# Tuning a minibinder against acylphosphatase

The target was a bacterial acylphosphatase.

Target sequence: MADREAHVIVSGRVQGVWFRASTKEAADRVGARGWVRNLPDGRVEALIQGSEEQVRAVIDFMKVGPPGARVEDIQVVWKEPDQVYDSFSITYA

Starting binder sequence: MLEELKKAFKKAKEQAKKEGGYSEEFLETLEEIERELDKVSEENAEKAFELFYELAKKAMEKTPSGSEAVEDGIELILAFAKGEDFSELLKNFQ

Structure prediction before any mutation:
């Protein structure tokens, strides 16, 4: 019924290691929606929508990342969604 | 739109070759992607989606890291393979 939303930022060796593509794959696998992008300061940012279980599954993936990644920190803020996403995309804004 | 996709991916492949440091297996996977892209038309694109998804995954398995251009190139192929809009990403290859 009620979708959950999490805003996630990861730090460490997280760019240049397929993090965006791997996060999208994890999200697509569980049916989560939202987006992921690289930040100019070297971090990776995501907004994840879905059931609490779907959102947690993507967060759990992001705590580890793909094999080439080294996640040193993860920040998670849960909030109520105020817009709905149809899919999970990589963005480049 | 297909011609722009083909040109953009060729740029990513040539950049990877110029940078050096990628395994022969990774570079051959990029060559395979380019060869298969040359066979795609608007009439047959959807039939090729699974192949391109598998090839993109194969490329990612061959190296733990890549430059921005290489990551963008593979993400372009993943978007194509999912039938997703890749027009914003194409701007990165200007």
């Amino acid at each position: 019924m009620a979708d959950r939303e999490a805003h996630v930022i990861v730090s460490g060796r997280v760019q240049g290691v397929w993090f965006r593509a791997s996060t999208k794959e994890a999200a697509d696998r569980v049916g989560a929606r939202g987006w992921v992008r690289n930040l100019p300061d070297g971090r990776v940012e995501a907004l994840i929508q879905g059931s609490e279980e779907q959102v947690r599954a993507v967060i759990d993936f992001m705590k580890v990342g793909p094999p080439g990644a080294r996640v040193e920190d993860i920040q998670v803020v849960w909030k109520e969604p105020d817009q709905v996403y149809d899919s999970f995309s990589i963005t480049y804004a | 739109m297909l011609e722009e996709l083909k040109k953009a991916f060729k740029k990513a492949k040539e950049q990877a070759k110029k940078e050096g440091g990628y395994s022969e297996e990774f570079l051959e996977t990029l060559e395979e992607i380019e060869r298969e892209l040359d066979k795609v038309s608007e009439e047959n694109a959807e039939k090729a989606f699974e192949l391109f998804y598998e090839l993109a995954k194969k490329a990612m398995e061959k190296t733990p890291s890549g430059s921005e251009a290489v990551e963008d190139g593979i993400e372009l192929i993943l978007a194509f393979a999912k039938g997703e809009d890749f027009s914003e990403l194409l701007k990165n290859f200007q």

All structures and outcomes described here are computed predictions, untested by experiment.

## Round 1: G66A + D72Y + E75Q

The binder's G66 shared a backbone hydrogen bond with target G16. D72 and E75 formed salt bridges with target R20, and E75 also reached I90 and Y92. Predicted binding was far weaker, with no reliable bound arrangement. Removing both charges may have been costly, though neither was tested alone. The starting design remained the parent sequence, the best so far.

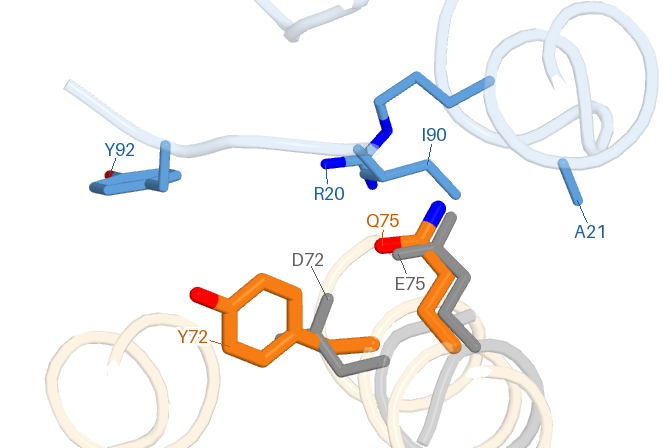
E75Q and D72Y near target R20, I90 and Y92, with old side chains gray, new ones orange and target residues blue. Dashes in these pictures mark polar contacts in a single prediction; the discussion ignores those that don't recur across predictions.

## Round 2: Y53R + M60A + E84Q

On the binder, Y53 hydrogen-bonded to target E25, M60 lay against W18 and A21, and E84 paired with K24. The mutations were predicted to diminish binding sharply and were dropped. The binder could not be placed with confidence. Alanine probably covered the target's tryptophan poorly, and glutamine cannot form a salt bridge.

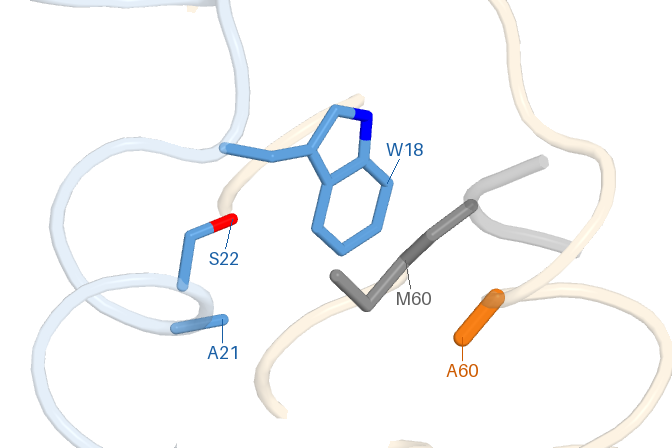
M60A beside target W18 and A21.

## Round 3: E31D + E71D + E84I

The binder's E31 had no lasting target contact, and E84 paired with target K24. E71 hydrogen-bonded to the target backbone at G16 and W18 and formed a salt bridge with R20. Predicted binding fell steeply, leaving the complex uncertain and the parent sequence unchanged. Aspartate, one carbon shorter than glutamate, may not reach all of E71's partners.

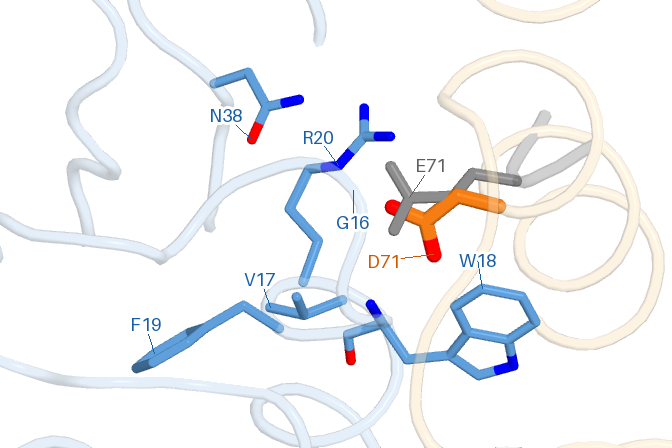
E71D near target G16, W18 and R20.

## Round 4: K57M + K82H

These binder lysines formed salt bridges, K57 with target E25 and K82 with D28. The pair gave weaker predicted binding and was discarded. M57 made no stable contact, and H82 rested against target K24. Losing both bridges apparently outweighed a new hydrogen bond from binder E71 to the target's V17 backbone.

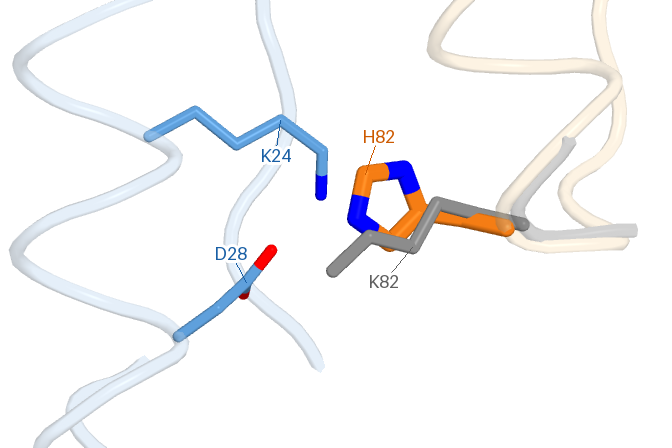
K82H beside target K24 and D28.

## Round 5: G66V + E75L + L89M

The binder's G66 bonded to the target's G16 backbone, E75 engaged R20, I90 and Y92, and L89 leaned on Y92. The trio was predicted to boost binding and became the parent sequence.

V66 kept the backbone bond and added packing against target G16 and W18. L75 settled against A21 and I90, while M89 stayed on Y92. Binder D72 gained a hydrogen bond to Y92, although E71 lost hold of G16. Better nonpolar coverage plausibly repaid the lost salt bridge at position 75, but no single mutation can be credited.

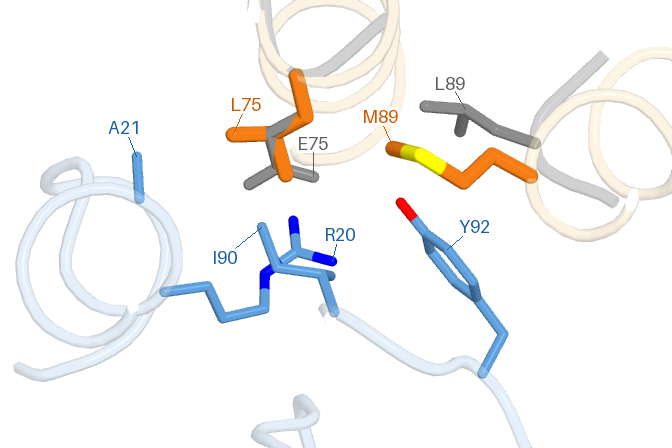
E75L and L89M among target R20, A21, I90 and Y92.

## Round 6: V40A + V66S

The binder's V40 made no persistent target contact, whereas V66 nestled against target G16 and W18. Predicted binding was weaker, so both valines stayed. Serine preserved the backbone bond but lost the packing. This suggests that nonpolar bulk matters at position 66, although V40A may have affected the binder's own fold.

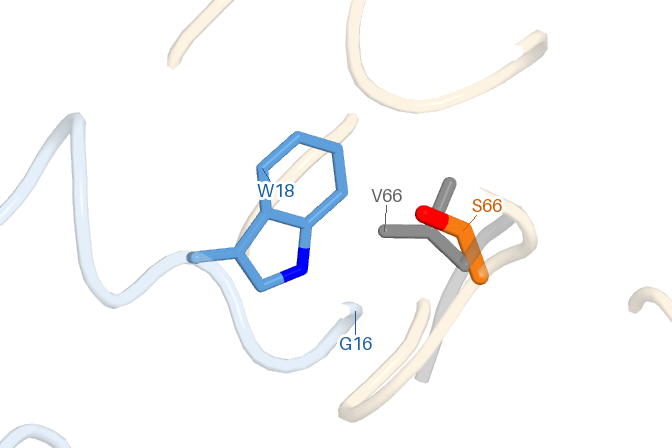
V66S next to target G16 and W18.

## Round 7: S65H + K82R + E84L

The binder's S65 grazed target R13 and G16, while K82 and E84 paired with D28 and K24, respectively. This combination was rejected, with much weaker predicted binding. H65 and L84 only brushed the target, and R82 lost contact despite keeping its charge. Both salt bridges vanished, as did binder E71's hydrogen bond to target W18, which could explain the decline.

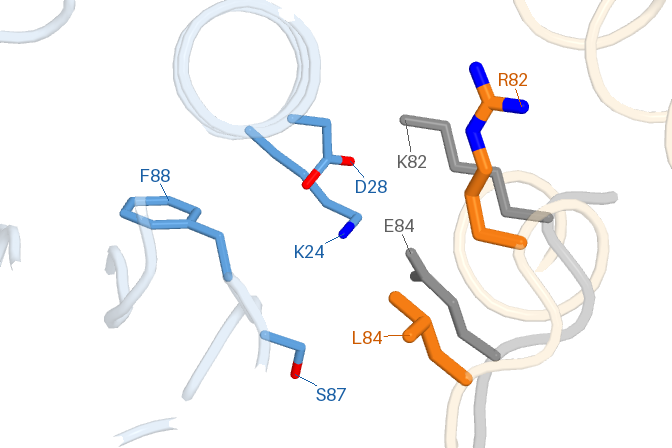
E84L and K82R near target K24 and D28.

## Round 8: V66D + E68R

The binder's V66 sat against target G16 and W18, and E68 hydrogen-bonded to N38. The two mutations were predicted to diminish binding greatly and were not kept. No dependable complex emerged. Aspartate probably suited the nonpolar contact badly, and arginine may have been repelled by the target's nearby R20.

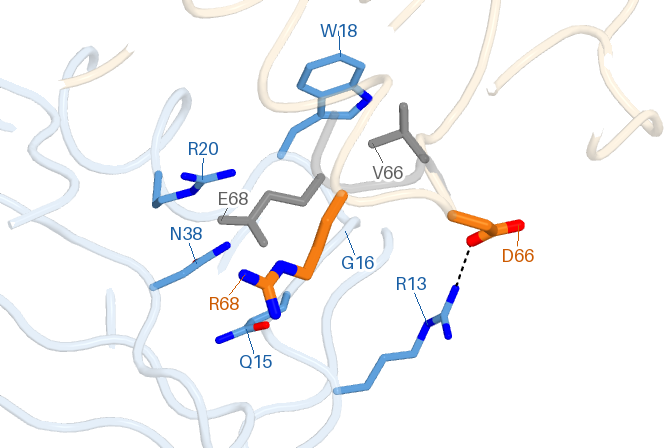
V66D and E68R near target G16, W18, R20 and N38.

## Round 9: V66I + E84G

The binder's V66 packed with target G16 and W18, and E84 formed a salt bridge with K24. Predicted binding weakened markedly, and the parent sequence stood. Isoleucine reproduced valine's contacts, but G84 no longer engaged the target. The missing bridge, perhaps with a floppier loop, is therefore the likelier cause.

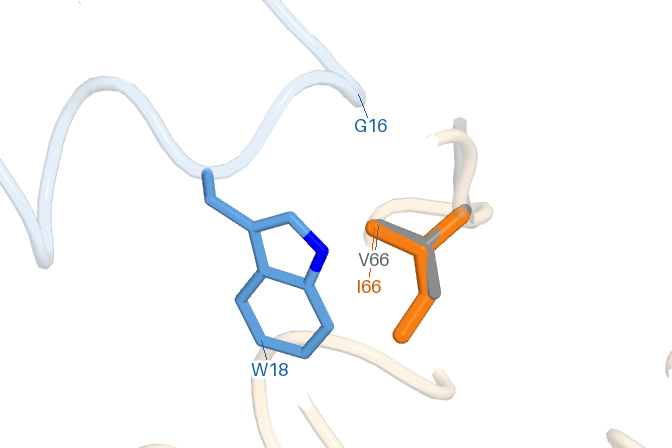
V66I beside target G16 and W18.

## Round 10: M60N + E71D

Both binder residues touched target W18, with M60 also meeting A21 and E71 pairing with R20. The variant was set aside after a large drop in predicted binding. Its placement on the target was unreliable. Two shorter, polar side chains may have left W18 poorly enclosed.

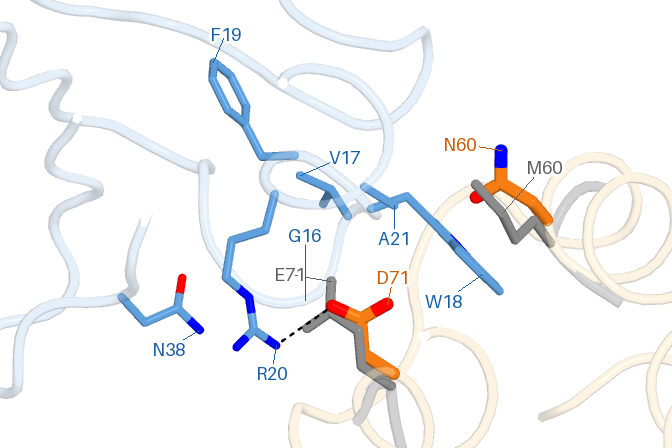
E71D and M60N around target W18, R20 and A21.

## Round 11: P64K + G73A

The binder's P64 skimmed target G16, V17, W18 and G68, while G73, in helix 4, had no regular target contact. Predicted binding was stronger, and both mutations entered the parent sequence. K64 packed against target G68, although binder E68 lost its bond to N38. A73 made no stable contact, but alanine favors helices more than glycine does and may have steadied this one.

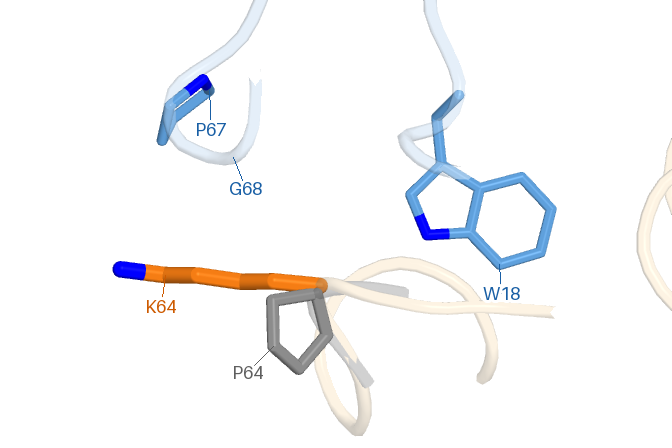
P64K near target W18, P67 and G68.

## Round 12: K18E + A69K

Neither the binder's K18, in helix 1, nor A69, in helix 4, consistently touched the target. Together the mutations were predicted to boost binding, and they were carried forward. Neither new residue engaged the target, but binder E71 regained its hydrogen bond to the target's G16 backbone. The effect was presumably indirect, and the contacts do not reveal how it arose.

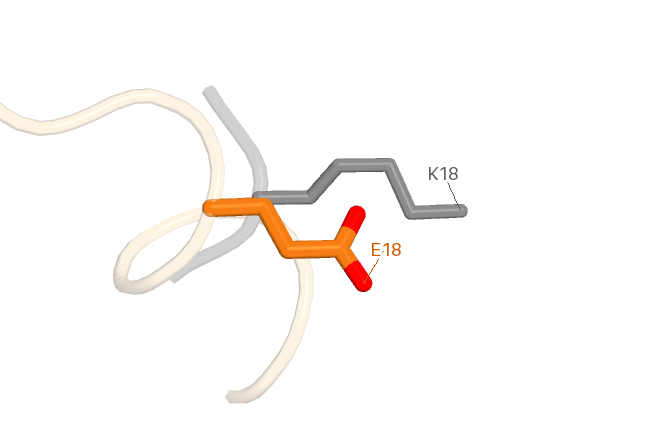
K18E, with no target residue close enough to be drawn.

## Round 13: S65G + D72G + N92K

The binder's S65 lightly met target G16. D72 paired with R20 and hydrogen-bonded to Y92, against which the binder's N92 also rested. Much weaker predicted binding left the parent sequence in place. No trustworthy arrangement was found. Glycine at position 72 removed a side chain serving two partners and may also have loosened helix 4.

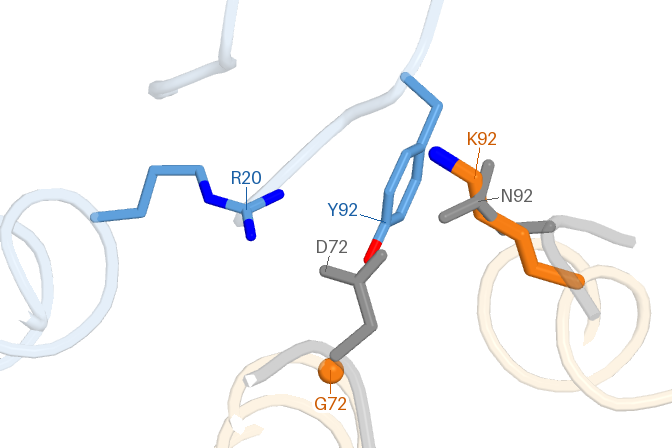
D72G and N92K near target R20 and Y92.

## Round 14: E71F + M89F

The binder's E71 bonded to target G16, W18 and R20, while M89 lay across I90 and Y92. The phenylalanines were predicted to diminish binding severely and were abandoned. F71 packed against target W18, R20, A21 and I90, but F89 scarcely reached Y92. Binder M60 and L75 lost contact with A21, and E68 replaced D72 as R20's partner. The ring at position 71 probably crowded its neighbors without replacing glutamate's polar bonds.

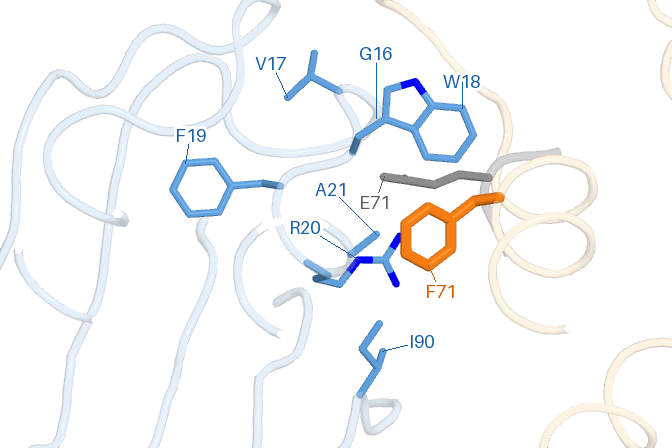
E71F among target G16, W18, R20, A21 and I90.

## Round 15: E84Y + E88V + N92R

The binder's E84 paired with target K24, E88 hydrogen-bonded to T91 and the backbone of Y92 and A93, and N92 leaned on Y92. With these mutations predicted binding was weaker, so none was retained. Y84 packed against K24 and R92 against Y92, while V88 made only glancing contact. Binder K82 also lost its bridge to D28. Packing apparently could not make up for the missing polar bonds.

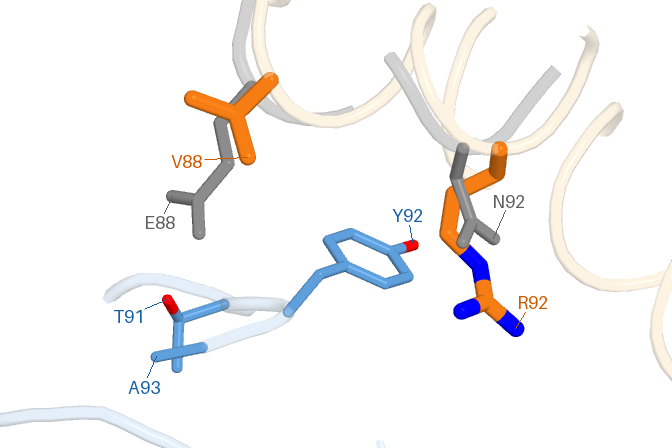
E88V and N92R along target T91, Y92 and A93.

## Round 16: E71Q + I74A

The binder's E71 linked target G16, W18 and R20, and I74 pressed against W18. Predicted binding declined drastically, and the parent sequence was kept. The model gave no convincing complex. Glutamine has glutamate's length without its charge, and alanine offers little surface to tryptophan, so either loss could be responsible.

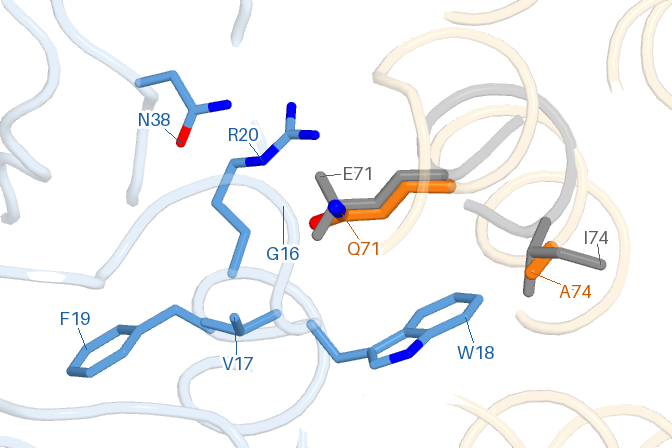
E71Q and I74A near target G16, W18 and R20.

## The best design

The round 12 design was best overall, carrying K18E + P64K + G66V + A69K + G73A + E75L + L89M. Its interface was modelled with confidence, and its predicted binding was far stronger than that of the starting design.

Final binder sequence: MLEELKKAFKKAKEQAKEEGGYSEEFLETLEEIERELDKVSEENAEKAFELFYELAKKAMEKTKSVSEKVEDAILLILAFAKGEDFSEMLKNFQ

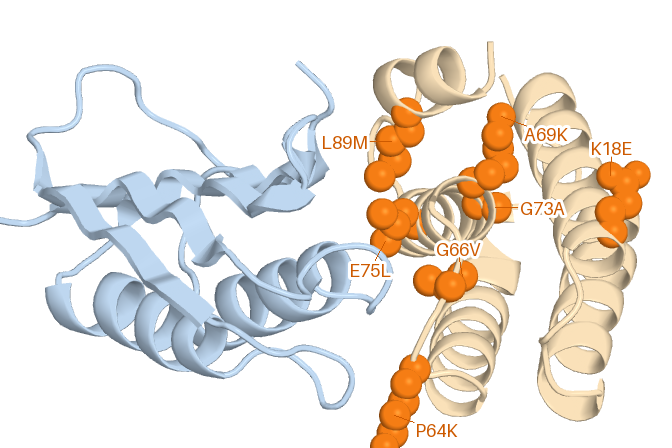
The final complex, with the target pale blue, the binder pale orange and side chains that differ from the start as orange spheres.

## What the target wants

The predictions favored nonpolar side chains around the target's W18, supplied by binder M60, V66 and I74 alongside T63. Binder L75 and M89 extended this coverage over target A21, I90 and Y92.

They also favored well-placed charges. Binder E71 and D72 held target R20, with E71 also bonding to the G16 and W18 backbone. Binder K57, K82 and E84 paired with target E25, D28 and K24, respectively, while E88 hydrogen-bonded along T91 to A93.

The models disfavored small or polar replacements at binder positions 60, 66 and 74, and every variant that altered E71, D72, K82 or E84. Keeping the charge did not rescue variants containing E71D or K82R, whereas E75 could give way to leucine. Because every round combined mutations, these preferences remain inferences.